Client: My target is a DUF5667 domain-containing protein from an unclassified Gemmatimonadota bacterium. Where does my 67-residue minibinder sit on it?

Target: MRCLAVLCCVAATVAGAQQPTPPPSPPPPDSARAESALASPPPPTPEQKRFVDGLRTATRGIAQLKDGLNRVTRTQSTGDSVSRRRAGRLLVGLCGSARAFMARGRPYMKPAVYEDSIRLKARRLTAQMDSLIAYMAVCEQTASATPAPVAGELNKRMKSYDAVLREFRLAVGLPVKADSAQTARRQ

Starting binder: MDPEEARRRFEEYAQYMGFSGDPTPEDLEAFREIAEAFDAAPDRDDPRYKAAKERLYDLLLDMEDRR

The predicted pose of the binder on its target:
């Protein structure tokens, strides 16, 4: 068994030898196992925890918007003016809610709390989130008149966001399949 | 579920989904049934969960139509 559980590679002060350390959850030495599994990440700093908590808050809003876009598409598919108006009103509400959740979470997401390549991925993530927030304002202004083009543009932008989110989560050891992207697809 | 809890839970879902407006007693009764269906479903892939989600959207859209 490879030690990917909450148990850490705390046994290895000498390569290839078991060292007595606090009870290790069979984690490998620092330099071992890069190819088969990443070593257990160190606990996040308080500032990094705030970043991830802010991301979780924003992700809730994005996930609900993704779920609601499926309903927007179905609602407007009948093609009549009543269905188009209902789809537009739903999309305005979903964009407003997503904007509020992202605006609440984003201030805690300071890329400087990370180093080196992780900082670069955190910067890309926050830049894409800022782009989404700006587009939520466009959605709120225009979705009533043109819900289908706005929904299409949201889908494209959220795919771009999901790509940078995945890269960040992999870099910091967060789950990539338990997140809002998979949930939104399944709803 | 008592009526005050149903109202509080309804308002949380409505705000989370970007809807506003006062529910009628009939709206709250419909929501109570929807919430029970959510609670009975074992996971998000269950057909009962998916149907309850659609009923929630239907309820909210019907409420918005009355505004």
């Amino acid at each position: 068994m490879r030690c990917l559980a909450v148990l850490c590679c705390v046994a290895a002060t000498v390569a290839g030898a078991q060292q007595p350390t606090p009870p290790p959850s069979p984690p490998p030495p620092d330099s071992a196992r890069a190819e088969s599994a990443l070593a257990s990440p160190p606990p996040p700093t308080p500032e990094q925890k705030r970043f991830v908590d802010g991301l979780r808050t924003a992700t809730r809003g994005i996930a609900q918007l993704k779920d609601g876009l499926n309903r927007v598409t179905r609602t407007q598919s009948t093609g009549d003016s009543v269905s188009r108006r209902r789809a537009g009103r739903l999309l305005v509400g979903l964009c407003g809610s997503a904007r509020a959740f992202m605006a609440r979470g984003r201030p805690y997401m300071k890329p400087a709390v990370y180093e080196d390549s992780i900082r670069l991925k955190a910067r890309r993530l926050t830049a894409q989130m800022d782009s989404l927030i700006a587009y939520m304002a466009v959605c709120e202004q225009t979705a009533s008149a043109t819900p289908a083009p706005v929904a299409g543009e949201l889908n494209k932008r959220m795919k771009s966001y999901d790509a940078v989110l995945r890269e960040f989560r992999l870099a910091v050891g967060l789950p990539v399949k338990a997140d809002s992207a998979q949930t939104a697809r399944r709803q | 579920m008592d009526p005050e809890e149903a109202r509080r839970r309804f308002e949380e879902y409505a705000q989370y989904m970007g809807f506003s407006g006062d529910p009628t007693p009939e709206d709250l009764e419909a929501f109570r049934e929807i919430a029970e269906a959510f609670d009975a479903a074992p996971d998000r892939d269950d057909p009962r969960y998916k149907a309850a989600k659609e009923r929630l959207y239907d309820l909210l859209l019907d409420m918005e139509d009355r505004r």

Consultant: On a largely helical, arginine-rich surface, using mainly its first and third helices. Every structure and outcome here is a computed prediction, with no laboratory measurement behind it.

Client: Rate the binder mutations R44N, D45E and D65G together. Loop residue R44 grazes target T183, its neighbor D45 has no steady partner, and D65 in helix 3 forms salt bridges with target R85, R86 and R89.

Consultant: Very harmful, by prediction. No reliable complex emerges. Glycine removes the charge and can weaken a helix, though the loop mutations may share the blame.

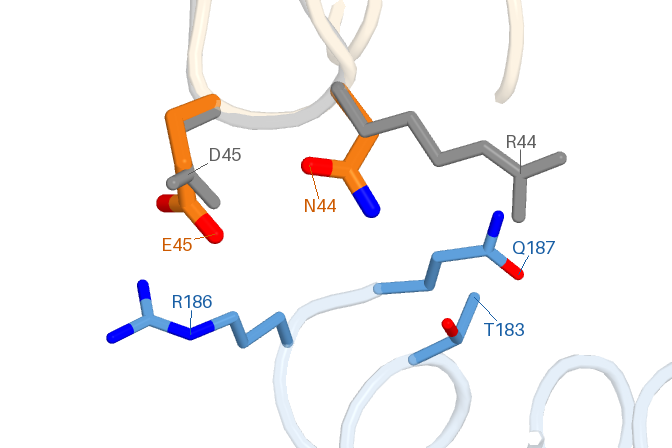
R44N and D45E overlaid on the parent complex near target T183, R186 and Q187, with old side chains gray, new ones orange and target residues blue. These views use one predicted model apiece and draw its polar contacts as dashes; the text counts only contacts that most of the models share.

Client: What's the binding outcome of M17R? This helix 1 methionine rests against target Q64.

Consultant: A large predicted reduction, with no dependable placement. Added positive charge may be awkward here, at least in this sequence.

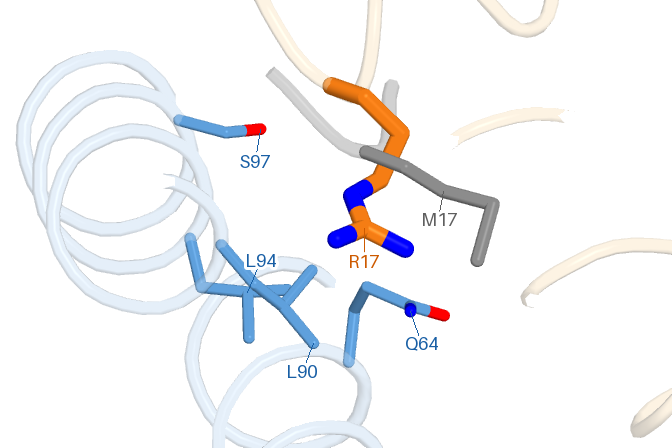
M17R overlaid on the parent complex near target Q64, L90 and L94.

Client: How does L61M compare with the parent sequence? L61, in helix 3, lies against target R86.

Consultant: It falls short in predicted affinity. Methionine keeps R86 and reaches L90, but the binder shifts and its M17 loses target Q64, which may outweigh the gain.

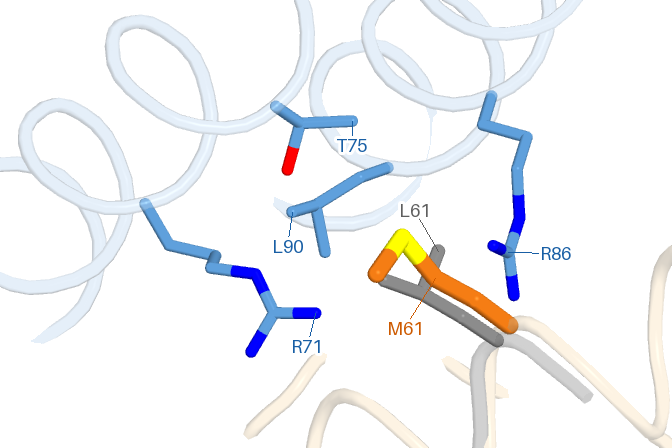
L61M with target R71, R86 and L90.

Client: Is the F38L, R44K, E64Q mutant an improvement or a regression? F38 in helix 2 has no lasting target contact, R44 brushes target T183, and E64 in helix 3 brushes target R89.

Consultant: A predicted improvement, so this becomes the parent sequence. The binder shifts and K44 meets target V6, while L38 stays off the interface and binder Q64 still only skims R89. These contacts single out no cause.

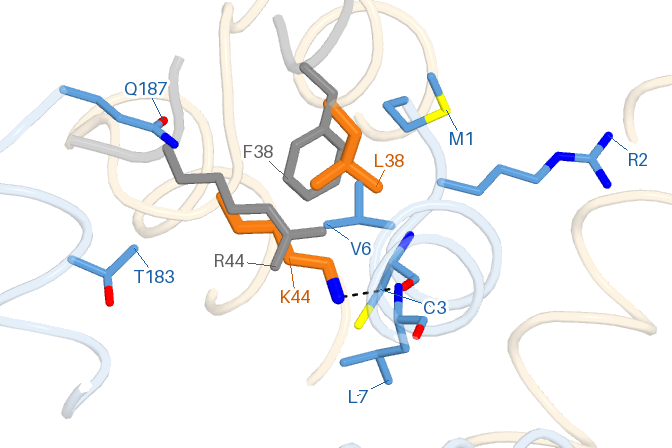
R44K and F38L with target V6, T183 and Q187.

Client: Rate K53F. This helix 3 lysine hydrogen-bonds to target Q64 and forms a salt bridge with target D67.

Consultant: Most likely very harmful, as no credible complex is predicted. Phenylalanine can make neither interaction, which suggests D67 needs a positive partner.

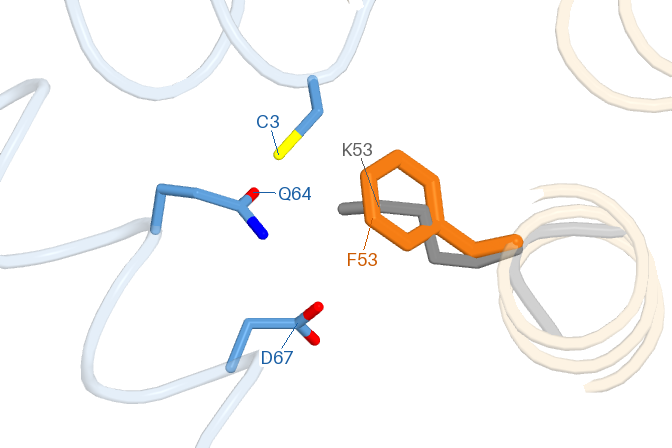
K53F overlaid on the parent complex near target Q64 and D67.

Client: What comes of Y16K? Y16, in helix 1, nestles against target L7, R60, Q64 and F101. It hydrogen-bonds to the R60 backbone, and its own backbone bonds to target S97.

Consultant: A steep drop in predicted binding, with no settled arrangement. Lysine probably cannot replace the ring's broad surface, and it brings positive charge near R60.

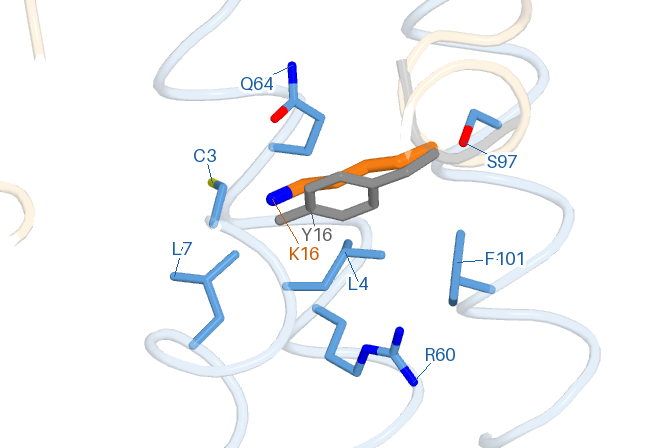
Y16K overlaid on the parent complex near target R60, Q64 and F101.

Client: How does Y16H with K53S and D65Q compare? The original residues contact the target's R60 and F101 patch, Q64 and D67, and R86 and R89, respectively.

Consultant: It falls far short in the prediction, which cannot place it reliably. The ring shrinks and salt bridges are forfeited at once, so the costs cannot be separated.

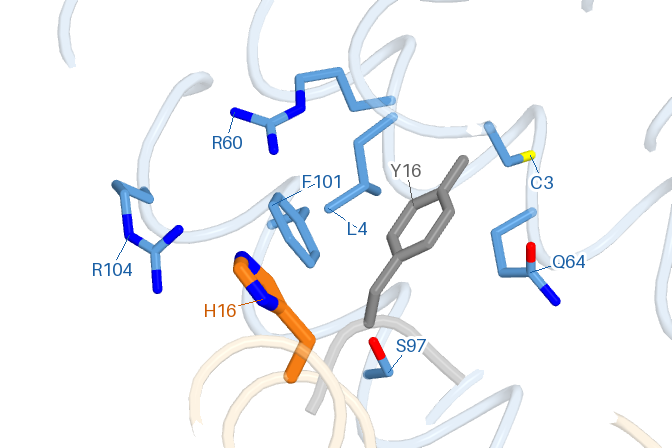
Y16H overlaid on the parent complex near target R60, S97 and F101.

Client: Is E12W, Y16F, F19Y an improvement or a regression? E12 in helix 1 has no steady partner, Y16 occupies that same patch, and loop residue F19 leans on target L90.

Consultant: A predicted regression. F16 retains R60, Q64, F101 and S97 but loses L7 and, lacking a hydroxyl, the bond to R60's backbone. W12 merely grazes R60, and Y19 leaves L90. As the binder shifts, L61 gains L90 while K53 loses its bond to target Q64. The ring seems to preserve docking, but any of these mutations could carry the cost.

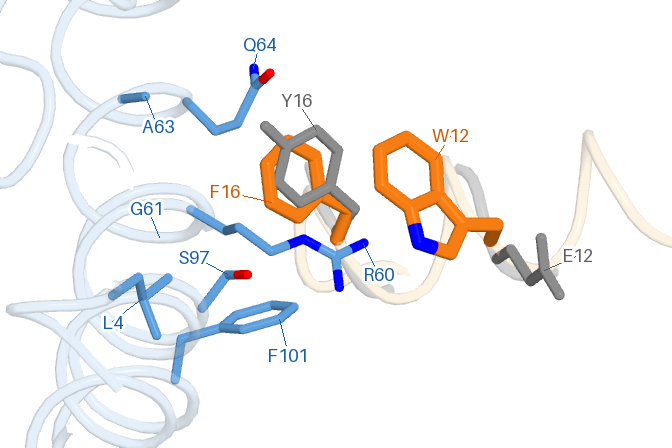
Y16F and E12W with target R60, Q64 and F101.

Client: Rate M17R, E36R and L61M together. M17 contacts target Q64, E36 in helix 2 has no steady partner, and L61 now only skims target R71, R86 and L90.

Consultant: Beneficial, by prediction, giving a new parent sequence. R17 lies against target L94, M61 settles onto R71 and L90, and R36 stays off the interface. The binder shifts, losing hydrogen bonds from Q15 to target S97 and from K53 and Y57 to target Q64. M17R and L61M each hurt alone in the starting sequence, so their effects apparently depend on the surrounding residues.

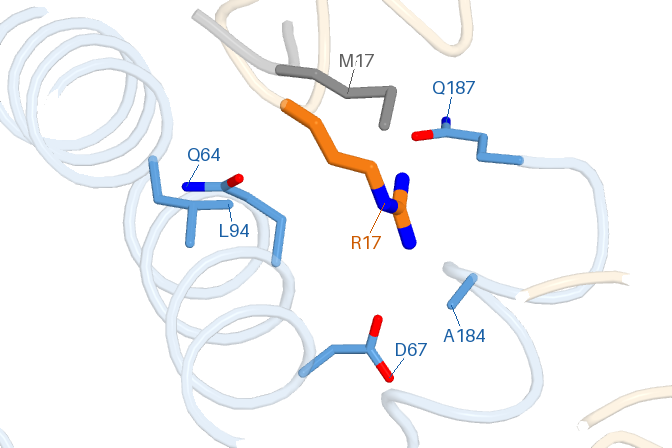
M17R with target Q64, L94 and Q187.

Client: What's the outcome of D39S, Y49I and D65N? D39 in helix 2 has no steady partner. In helix 3, Y49 brushes target R185 and D65 pairs with target R86 and R89.

Consultant: A large predicted reduction, leaving no trustworthy complex. Every mutant lacking D65 has fared badly, which implicates its charge, although each carries other mutations.

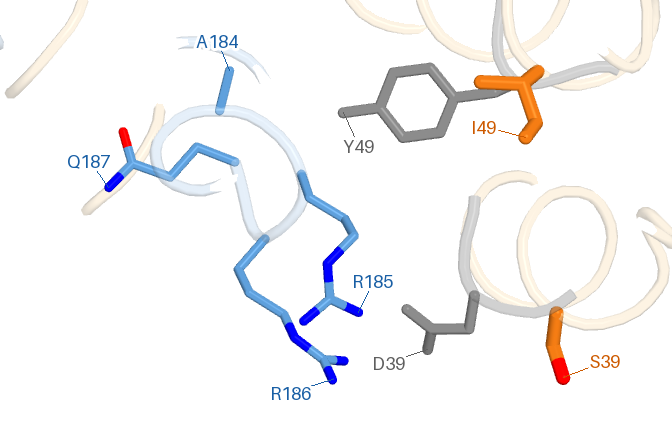
D39S and Y49I overlaid on the parent complex near target R185 and R186.

Client: How does K44R, K53Q, Y57F compare? K44 now has no lasting contact, and K53 pairs with target D67. Y57, in helix 3, hydrogen-bonds to D67 and lies across target G68, R71 and L90.

Consultant: Its predicted binding is far below the parent's, with no clear docking. D67 loses both the lysine's charge and the tyrosine's hydroxyl, a plausible cause, though no mutation is isolated.

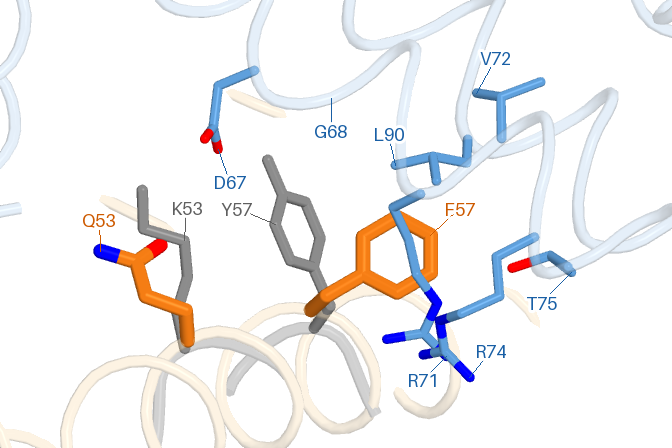
Y57F and K53Q overlaid on the parent complex near target D67, G68 and R71.

Client: Is L60F an improvement or a regression? This helix 3 leucine makes no steady target contact.

Consultant: A predicted improvement, carried forward as the parent sequence. F60 also stays off the target, and binder R17 loses target L94, so contacts don't explain the gain. Better packing within the binder is one possibility.

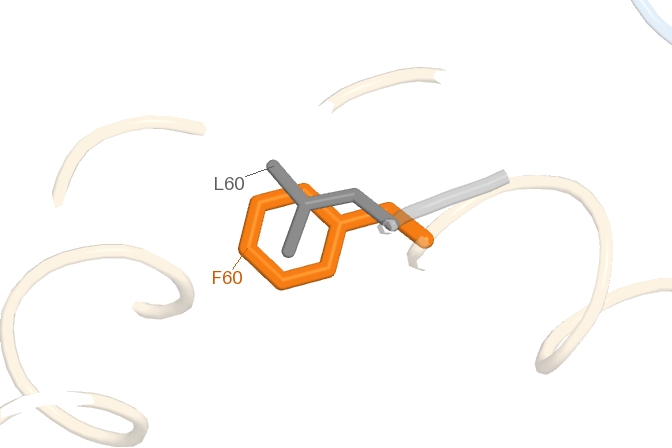
L60F, with no target residue close enough to draw.

Client: Rate D62R. This helix 3 aspartate forms a salt bridge with target R86.

Consultant: Very harmful, most likely, with no convincing complex predicted. Reversing the charge presumably turns attraction to R86 into repulsion.

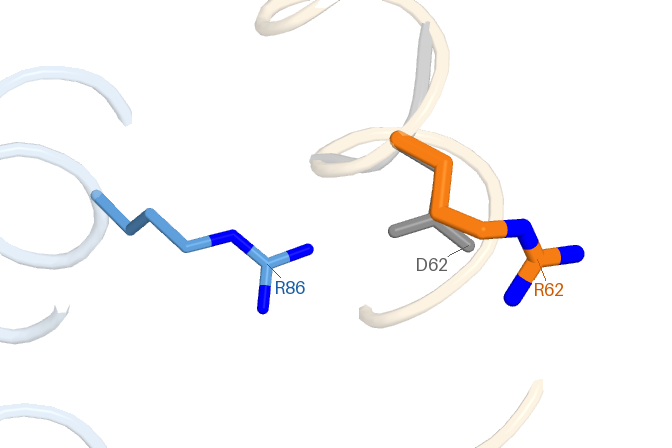
D62R overlaid on the parent complex near target R86.

Client: What comes of Y16Q, R17H and D62W? Y16 holds its usual patch plus target Q187, R17 hydrogen-bonds to the Q187 backbone, and D62 pairs with R86.

Consultant: A sharp fall in predicted binding, and no reliable placement. Losing either the ring at 16 or the acid at 62 might suffice, given the single mutants there.

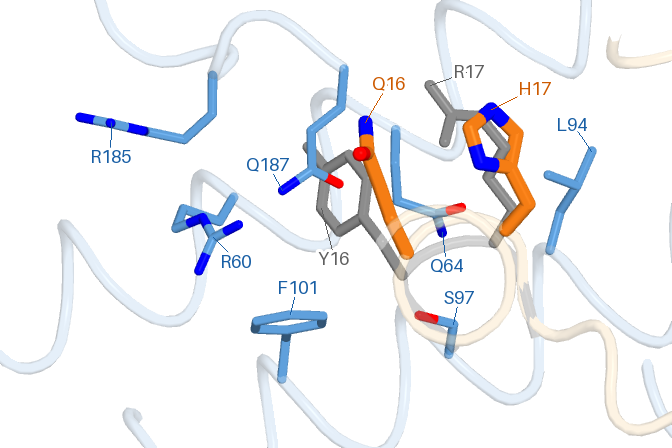
Y16Q and R17H overlaid on the parent complex near target R60, F101 and Q187.

Client: How does R17Q, L38D, A41D compare? R17 bonds to target Q187, while L38 and loop residue A41 have no steady target partners.

Consultant: It trails the parent badly in the prediction, with no dependable complex. Glutamine may miss Q187, or the aspartates may destabilize the binder's fold.

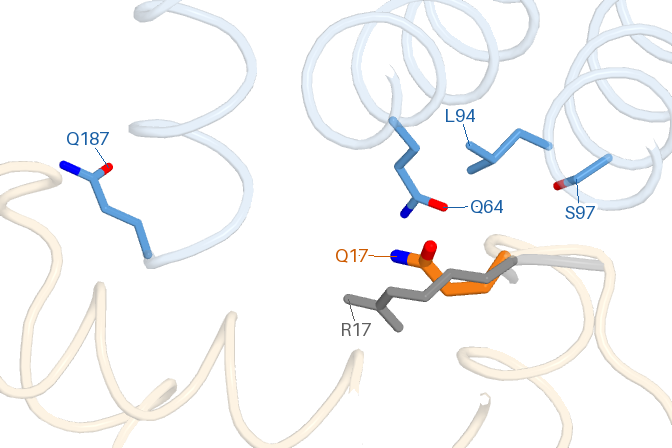
R17Q with target Q64, L94 and Q187.

Client: Which design comes out best overall?

Consultant: The one carrying M17R, E36R, F38L, R44K, L60F, L61M and E64Q. It is predicted to bind far better than the start, with a confidently modelled interface.

Final binder: MDPEEARRRFEEYAQYRGFSGDPTPEDLEAFREIARALDAAPDKDDPRYKAAKERLYDLFMDMQDRR

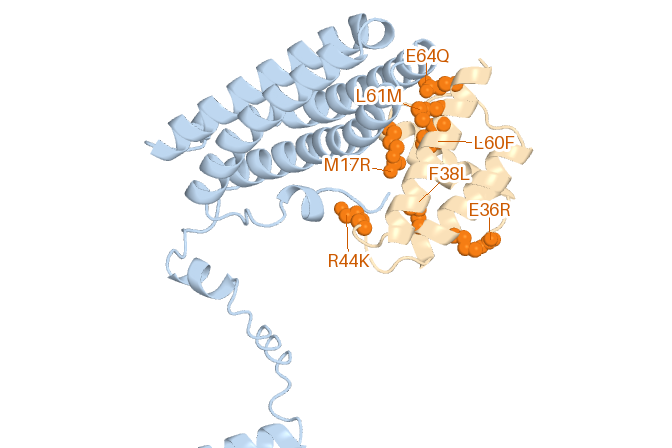
The final complex, with the target pale blue, the binder pale orange and side chains differing from the start as orange spheres.

Client: So what does this target want from a binder?

Consultant: The predictions favor tyrosine at 16, against target R60, Q64 and F101, and lysine at 53 with tyrosine at 57, both engaging target D67. They favor acids at 62 and 65, facing target R86 and R89. Binder E54 and D58 also pair with target R71, and E54 with R74, though neither is varied here. Binder F19 and M61 supply nonpolar cover for target L90, while R17 and M61 appear useful only in the right context. The predictions disfavor removing the ring at 16, stripping the charge from 53, and neutralizing or reversing the acids that face the target's arginines.